The target is a eukaryotic peptidylprolyl isomerase.

Target sequence: MGVTKTIIKEGSGEKPKPGQTVVIEYTGWLKDASKSDKKGNKFDSSVGRGDFEVKIGVGQVIRGWDEGVTQMRVGEKATLDISRLNSPGTDSMPSDFGYGARGFPGHIPANADLMFDVELKDLK

Starting nanobody, numbered sequentially along the chain: QVQLQESGGGLVQPGGSLRLSCAASGFILQFFAMSWVRQAPGEGREWVSTINNYEGQTYYADSVKGRFTIARDNVKNTLYLLMDSLKSDDTAVYYCARFDVARGKFTYWGQGTQVTVSS

The two are predicted to dock like this:
């Protein structure tokens, strides 16, 4: 279980199918469990720069988005909590859903757990 | 089309300074986190610095902290790297790059500009 979705605003449309192009708006934070909403340092946002378009469910985005966004309906806004998976005998699963054990220095720390707000605006 | 064009490299003595430029076209630079990454001959790529797109916060590799400054000019749509107190270890091709948060990788790169620090 690498991603948990919490609805902020319900959508009324269809869910994306794998391979379908989604039109989304997002903001991303490092997860900070000390915060009530778990949103720590903001590291990126598409707000104000035009919507992001990508094929979903087919490995063109980080795994947490592929799994989280395909659960959303058009018009829905949700928080995706992309956290490390705990499984017996392994501690590497968050890298399968986010940016991995290496991270991106100065931008995304290694093994970062992530919070994203995502709005699914349209399907193409 | 998204394009990045670096310039401003050259030959400089140790202790010298340079300003690198990266002209961006096809997108509004201030809306994206932007990075400088360098590659010395025969080495892998090494991240140098990032300026984020939210509040313009800046980040530096330990090897350049206190000597390099990343900046941007939103009017000219241009990213800069101001390099002071240059050392021979800074010799590399310098690239500007745009990080793609959704895809989890740098998806756009410039062609690079050579910086050579030698006496």
């Amino acid at each position: 279980m690498g991603v948990t979705k919490t609805i902020i605003k319900e959508g009324s449309g269809e869910k994306p199918k794998p391979g379908q192009t989604v039109v989304i708006e997002y903001t991303g934070w490092l997860k900070d469990a000390s915060k009530s909403d778990k949103k720590g340092n903001k590291f990126d946002s598409s707000v104000g720069r035009g919507d992001f378009e990508v094929k979903i469910g087919v490995g063109q985005v980080i795994r947490g988005w592929d799994e989280g966004v395909t659960q959303m309906r058009v018009g829905e806004k949700a928080t995706l909590d992309i956290s490390r998976l705990n499984s017996p005998g392994t501690d590497s699963m968050p890298s399968d859903f986010g940016y991995g054990a290496r991270g991106f220095p100065g931008h995304i720390p290694a093994n970062a757990d992530l919070m994203f707000d995502v709005e699914l605006k349209d399907l193409k | 089309q998204v394009q990045l064009q670096e310039s401003g490299g050259g030959l400089v003595q140790p202790g010298g300074s340079l300003r690198l430029s990266c002209a961006a076209s096809g997108f509004i630079l201030q809306f994206f986190a932007m990075s400088w990454v360098r590659q010395a001959p025969g080495e892998g790529r090494e991240w140098v610095s990032t300026i984020n797109n939210y509040e313009g916060q800046t980040y530096y590799a330990d090897s350049v902290k206190g000597r390099f400054t990343i900046a941007r000019d939103n009017v000219k749509n241009t990213l800069y790297l101001l390099m002071d107190s240059l050392k021979s270890d800074d010799t590399a091709v310098y690239y500007c790059a745009r990080f793609d948060v959704a895809r989890g990788k740098f998806t756009y790169w410039g062609q690079g500009t050579q910086v050579t620090v030698s006496s």

All structures and outcomes here are computed predictions that have not been tested experimentally.

## Variant 1: A102F and R103S

Two CDR3 mutations enlarge Ala102 and remove the charge of Arg103, neither of which has assignable contacts because the starting nanobody cannot be placed reliably on the target. The pair is disfavored by the calculation and is dropped. Placement remains uncertain, so no contact explains the loss.

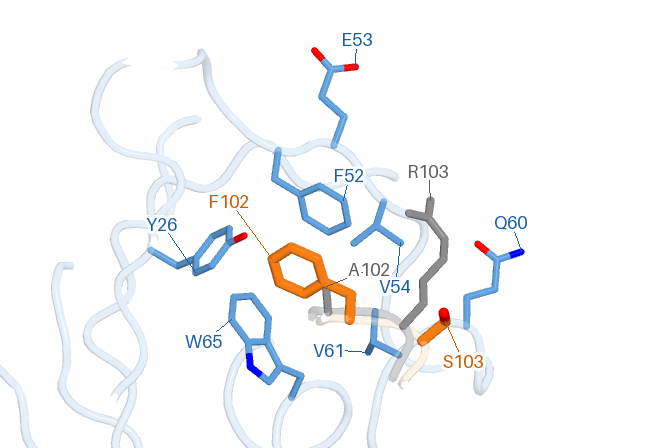
A102F and R103S are shown with old side chains in gray, new ones in orange, and target residues, including Tyr26, Phe52 and Trp65, in blue. Dashes in these pictures mark polar contacts in a single prediction; the text goes by what most predictions agree on, which may be fewer bonds.

## Variant 2: V101M

V101M puts a longer, flexible side chain in place of CDR3 Val101, whose partners are likewise undefined. Predicted binding is about the same, and valine stays. The variant still lacks a reliable binding mode.

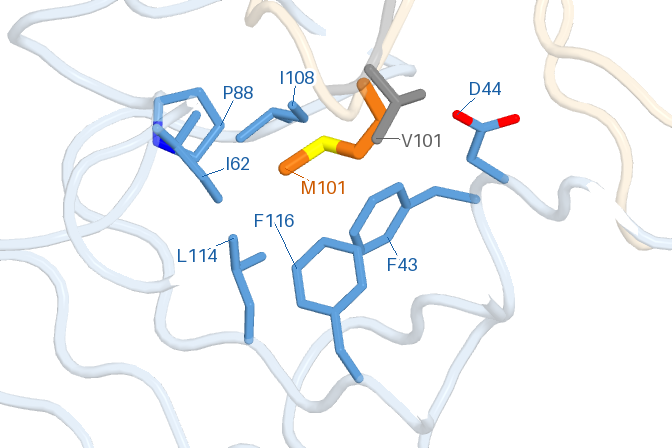
V101M is shown with target residues including Phe43, Asp44, Ile108 and Phe116.

## Variant 3: Y54D

In CDR2, Y54D exchanges an aromatic residue of uncertain contacts for a short acidic one. The calculation shows no real preference, so the parent is retained. The nanobody's position is again unresolved.

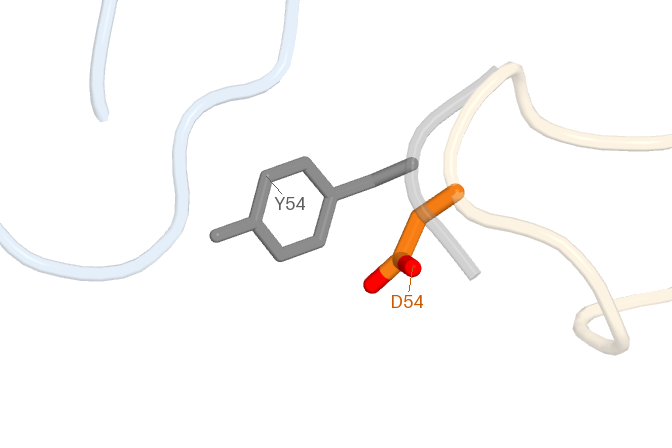
Y54D is shown with the parent laid onto the variant's pose and no target residue near enough to draw.

## Variant 4: T107D

T107D introduces a negative charge at CDR3 Thr107, which also has no defined partners. The variant is expected to bind much like its parent and is set aside. No dependable interface emerges.

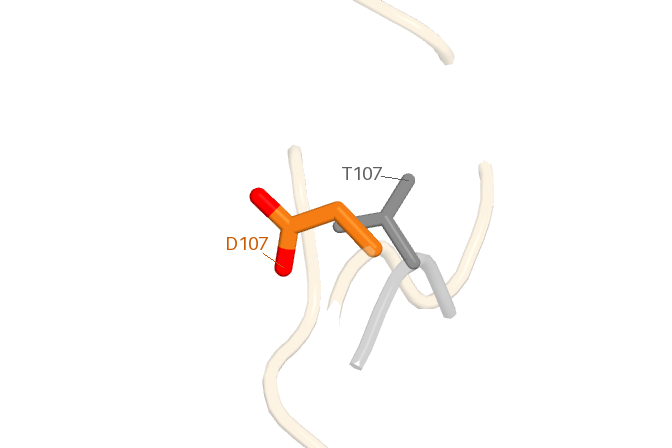
T107D is shown with no target residue close enough to include.

## Variant 5: F31K

F31K replaces CDR1 Phe31, whose contacts are unknown, with a flexible, positively charged lysine. The mutation is predicted to boost binding, and this variant becomes the parent. The nanobody now adopts a well-defined pose: Lys31 rests against target Gly48 and Arg49 and hydrogen-bonds to the Gly48 backbone, while its own backbone bonds to Arg49. Removing the rigid ring may matter as much as adding lysine beside this target loop.

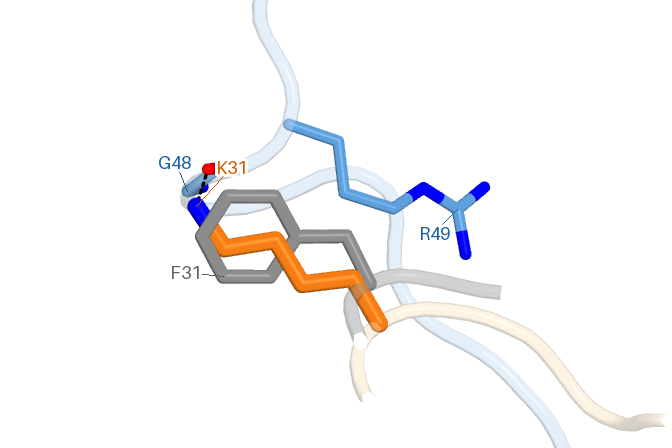
F31K is shown with target Gly48 and Arg49.

## Variant 6: V101L and F106W

These mutations enlarge two CDR3 residues. In the parent, Val101 sits among target Tyr26, Phe43, Asp44 and Phe116, with its backbone hydrogen-bonded to target Tyr99, and Phe106 leans on target Phe104. Predicted binding is far weaker, and both mutations are discarded. The defined pose is lost. One or both side chains may fit poorly, but their effects cannot be separated.

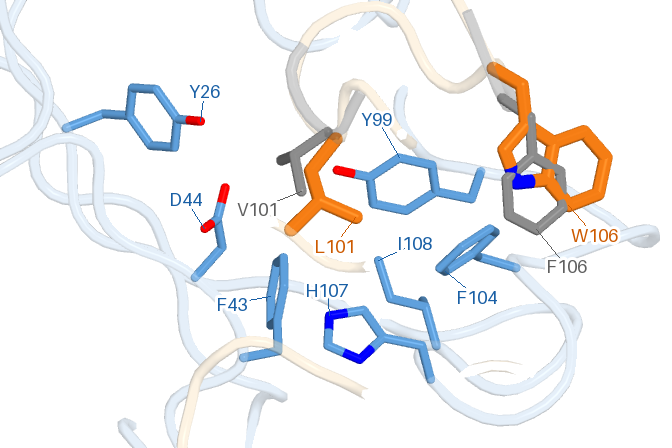
V101L and F106W are shown with target residues including Phe43, Tyr99 and Phe104.

## Variant 7: A102V

A102V adds two methyl groups to CDR3 Ala102, which contacts target Phe52 and Trp65 and shares a main-chain hydrogen bond with target Ile62. Predicted binding hardly changes, so the parent stands. Val102 keeps these interactions and also reaches target Tyr26, Val61 and Phe116. The pose shifts, bringing binder Val101 against target Ile108 but costing binder Lys31 its hydrogen bonds, so gains and losses may cancel.

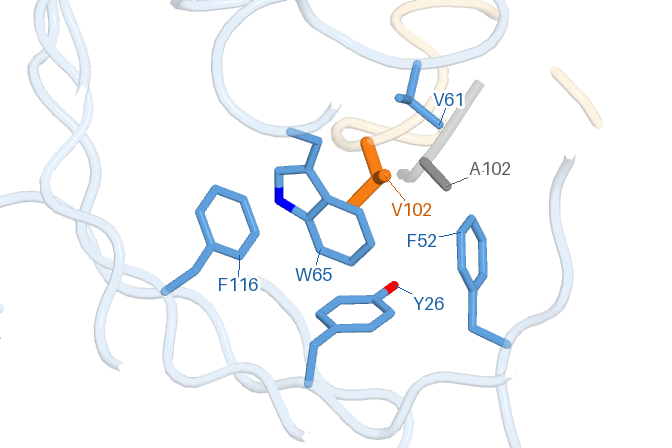
A102V is shown with target Tyr26, Phe52, Val61, Trp65 and Phe116.

## Variant 8: Y54N

Y54N shortens CDR2 Tyr54, which lies against target Lys42 and Phe43 and hydrogen-bonds to the Lys42 backbone. The calculation rates variant and parent about equally, and tyrosine is kept. Asn54 only grazes target Lys42, suggesting that the ring's contacts contribute little in this parent.

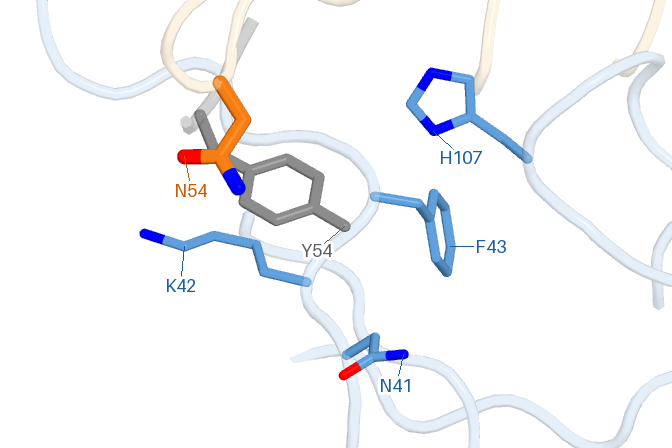
Y54N is shown with target Asn41, Lys42, Phe43 and His107.

## Variant 9: F32Y and V101F

F32Y adds a hydroxyl to CDR1 Phe32, which contacts target Arg49. V101F places a ring where valine meets target Tyr26, Phe43, Asp44 and Phe116. The variant is expected to be a stronger binder and becomes the parent.

Tyr32 stays against target Arg49. Phe101 retains target Phe43 and Asp44 but trades valine's other interactions for contacts with target Phe104, His107 and Ile108, and binder Asn52 also meets His107. Better coverage of this largely nonpolar target loop is a plausible reason, although neither mutation is tested alone.

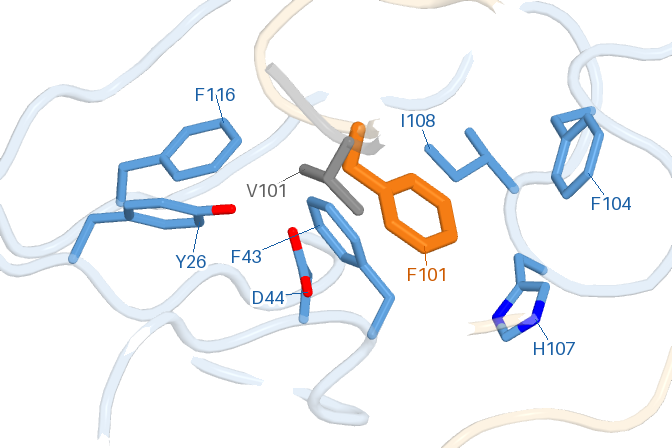
V101F is shown with target residues including Phe43, Phe104, His107 and Ile108.

## Variant 10: D100L

D100L substitutes a hydrophobic side chain for CDR3 Asp100, which only brushes target Phe52. It is predicted to diminish binding and is not carried forward. Leu100 makes fuller contact with target Phe52, and binder Thr50 reaches target His107, so the contacts do not explain the decline. Aspartate may help shape CDR3 or complement the charge of nearby target Arg49.

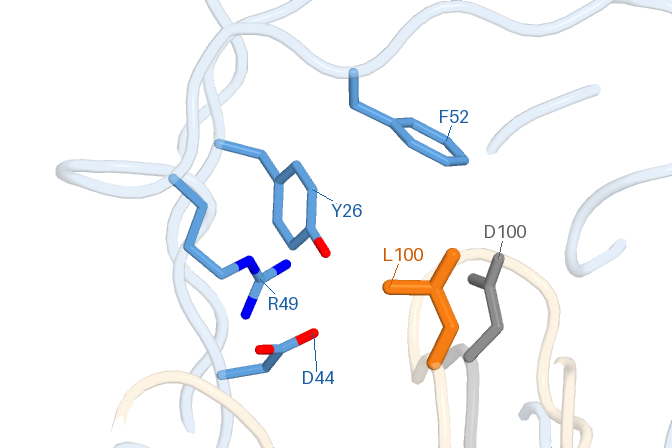
D100L is shown with target Tyr26, Asp44, Arg49 and Phe52.

## Variant 11: A102V and G104A

Both mutations add modest bulk to CDR3, where Ala102 contacts target Phe52 and Trp65, and Gly104 skims target Ile62, Met93 and Pro94. The calculation favors the pair, and both enter the parent.

Val102 adds target Tyr26 and Val61 while preserving the main-chain bond to Ile62. Ala104 gains a light contact with target Tyr99, and binder Thr50 meets target His107. Valine may fill the hydrophobic pocket while alanine restrains the loop. Since A102V alone is neutral in variant 7, the gain probably involves G104A or the mutations adopted in between.

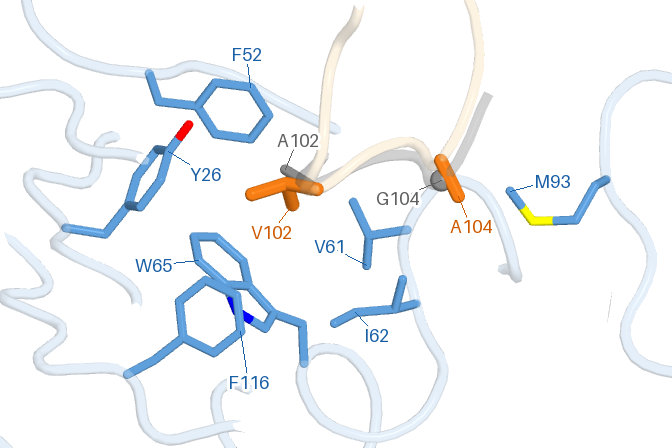
A102V and G104A are shown with target residues including Tyr26, Phe52, Val61, Trp65 and Met93.

## Variant 12: F101Y and R103S

F101Y adds a hydroxyl to the ring lying among target Phe43, Asp44, His107 and Ile108. R103S shortens an arginine that runs along target Phe52 and Val54 and hydrogen-bonds to the Glu53 backbone. This variant is expected to be a weaker binder, and the parent is retained.

Tyr101 keeps the ring's partners, and its backbone bonds to target Tyr99, but Ser103 merely grazes target Gln60 and Val61. In CDR2, Asn53 gains a hydrogen bond to target Asp44, while Tyr54 loses interactions with target Phe43, Asp44 and Ser45. Losing arginine's hold on the target strand is a plausible cause, though R103S is never tested alone.

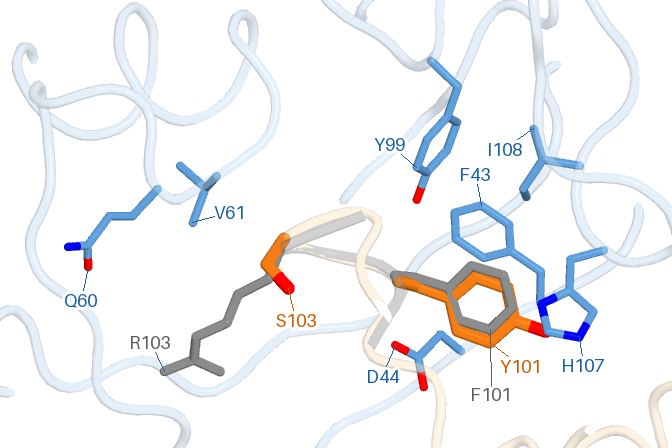
F101Y and R103S are shown with target residues including Phe43, Gln60, Val61 and Tyr99.

## Variant 13: F99Y

F99Y adds a hydroxyl to CDR3 Phe99, which rests on target Phe104. Predicted binding is essentially unchanged, and phenylalanine stays. The tyrosine makes the same contact, which presumably relies on the ring common to both.

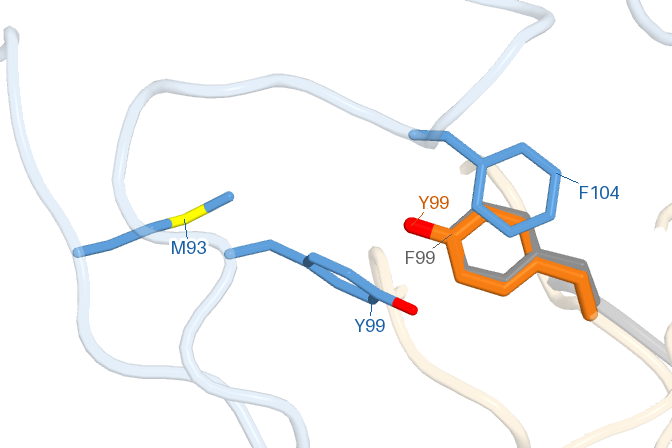
F99Y is shown with target Met93, Tyr99 and Phe104.

## Variant 14: I28T

I28T puts a smaller, polar residue in place of CDR1 Ile28, which has no persistent target contact. The calculation is indifferent to the mutation, and it is left out. Thr28 also lacks a steady partner, consistent with a position outside the interface.

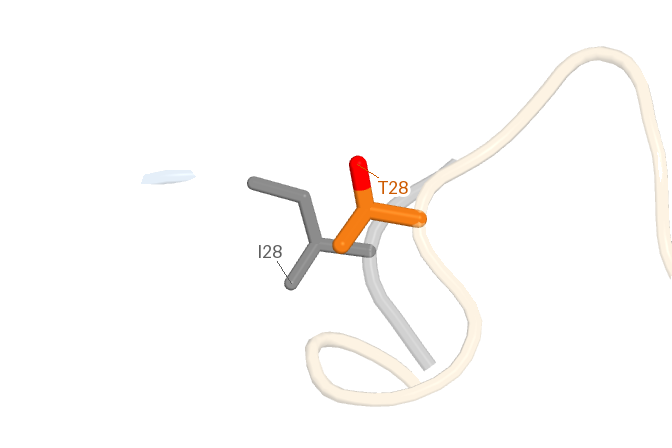
I28T is shown with no target residue within drawing range.

## Variant 15: K31L

K31L removes the charge of CDR1 Lys31, which contacts target Gly48 and Arg49 and hydrogen-bonds to Arg49 through its backbone. Binding is predicted to stay level, so lysine remains. Leu31 loses target Gly48 but preserves both the packing and the bond with Arg49, implying that positive charge is dispensable here.

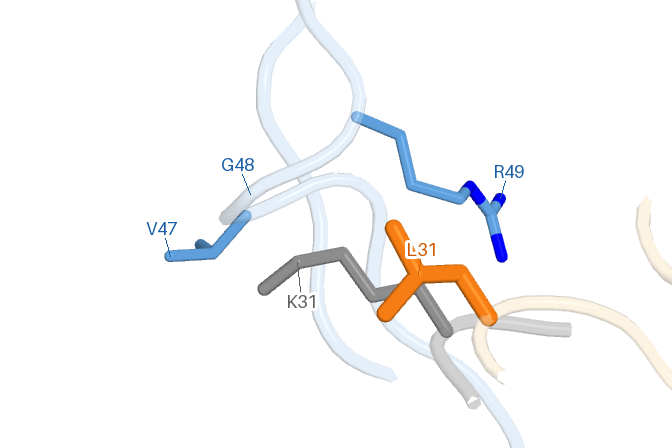
K31L is shown with target Val47, Gly48 and Arg49.

## Variant 16: N53I

N53I installs a branched, nonpolar side chain at CDR2 Asn53, which lightly contacts target Phe43, Asp44 and Arg49. Predicted binding is stronger, and the mutation is kept. Ile53 itself only skims target Asp44 and Ser45. However, binder Asn52 and Gln57 gain hydrogen bonds to the backbones of target Phe43 and Lys42, respectively, while binder Tyr54 lets go of target Ser45. The benefit may therefore be indirect, arising from how CDR2 sits.

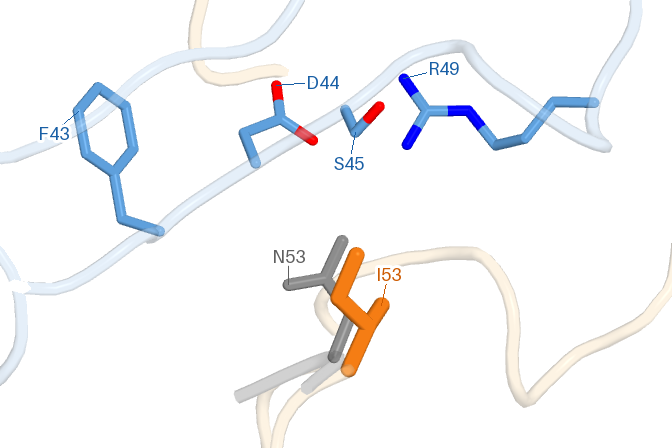
N53I is shown with target Phe43, Asp44, Ser45 and Arg49.

## Final design

The best design is variant 16, which carries F31K, F32Y, N53I, V101F, A102V and G104A. Its predicted binding is far stronger than that of the starting nanobody, and its interface is modelled with confidence.

Final sequence: QVQLQESGGGLVQPGGSLRLSCAASGFILQKYAMSWVRQAPGEGREWVSTINIYEGQTYYADSVKGRFTIARDNVKNTLYLLMDSLKSDDTAVYYCARFDFVRAKFTYWGQGTQVTVSS

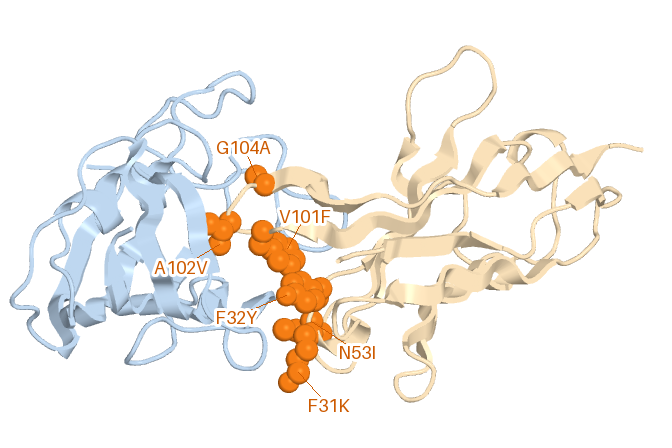
The final complex is shown with the target in pale blue, the nanobody in pale orange and the mutated side chains as orange spheres.

## What the predictions favor

The predictions favor a hydrophobic CDR3 seated in the target's aromatic pocket. Binder Phe101 spans target Phe43, Tyr99, His107 and Ile108, while compact Val102 meets target Tyr26, Phe52, Val61 and Trp65 and pairs its backbone with Ile62. Beside them, the long Arg103 follows the target strand from Phe52 to Val54, and the small Ala104 rests on target Tyr99. Aromatic binder residues Trp47, Tyr59, Phe99 and Phe106 cover the target loop from Phe104 to His107.

Around this core, the favored design uses backbone hydrogen bonds. Binder position 31 bonds to target Arg49 as either lysine or leucine, with an aromatic residue alongside at 32. Isoleucine at 53 accompanies bonds from polar Asn52 and Gln57 to the target main chain.

The calculations argue against D100L and against the pairs V101L with F106W, A102F with R103S, and F101Y with R103S. Extra hydrophobic contact alone does not ensure stronger predicted binding, so each addition is best judged by what happens across the whole interface.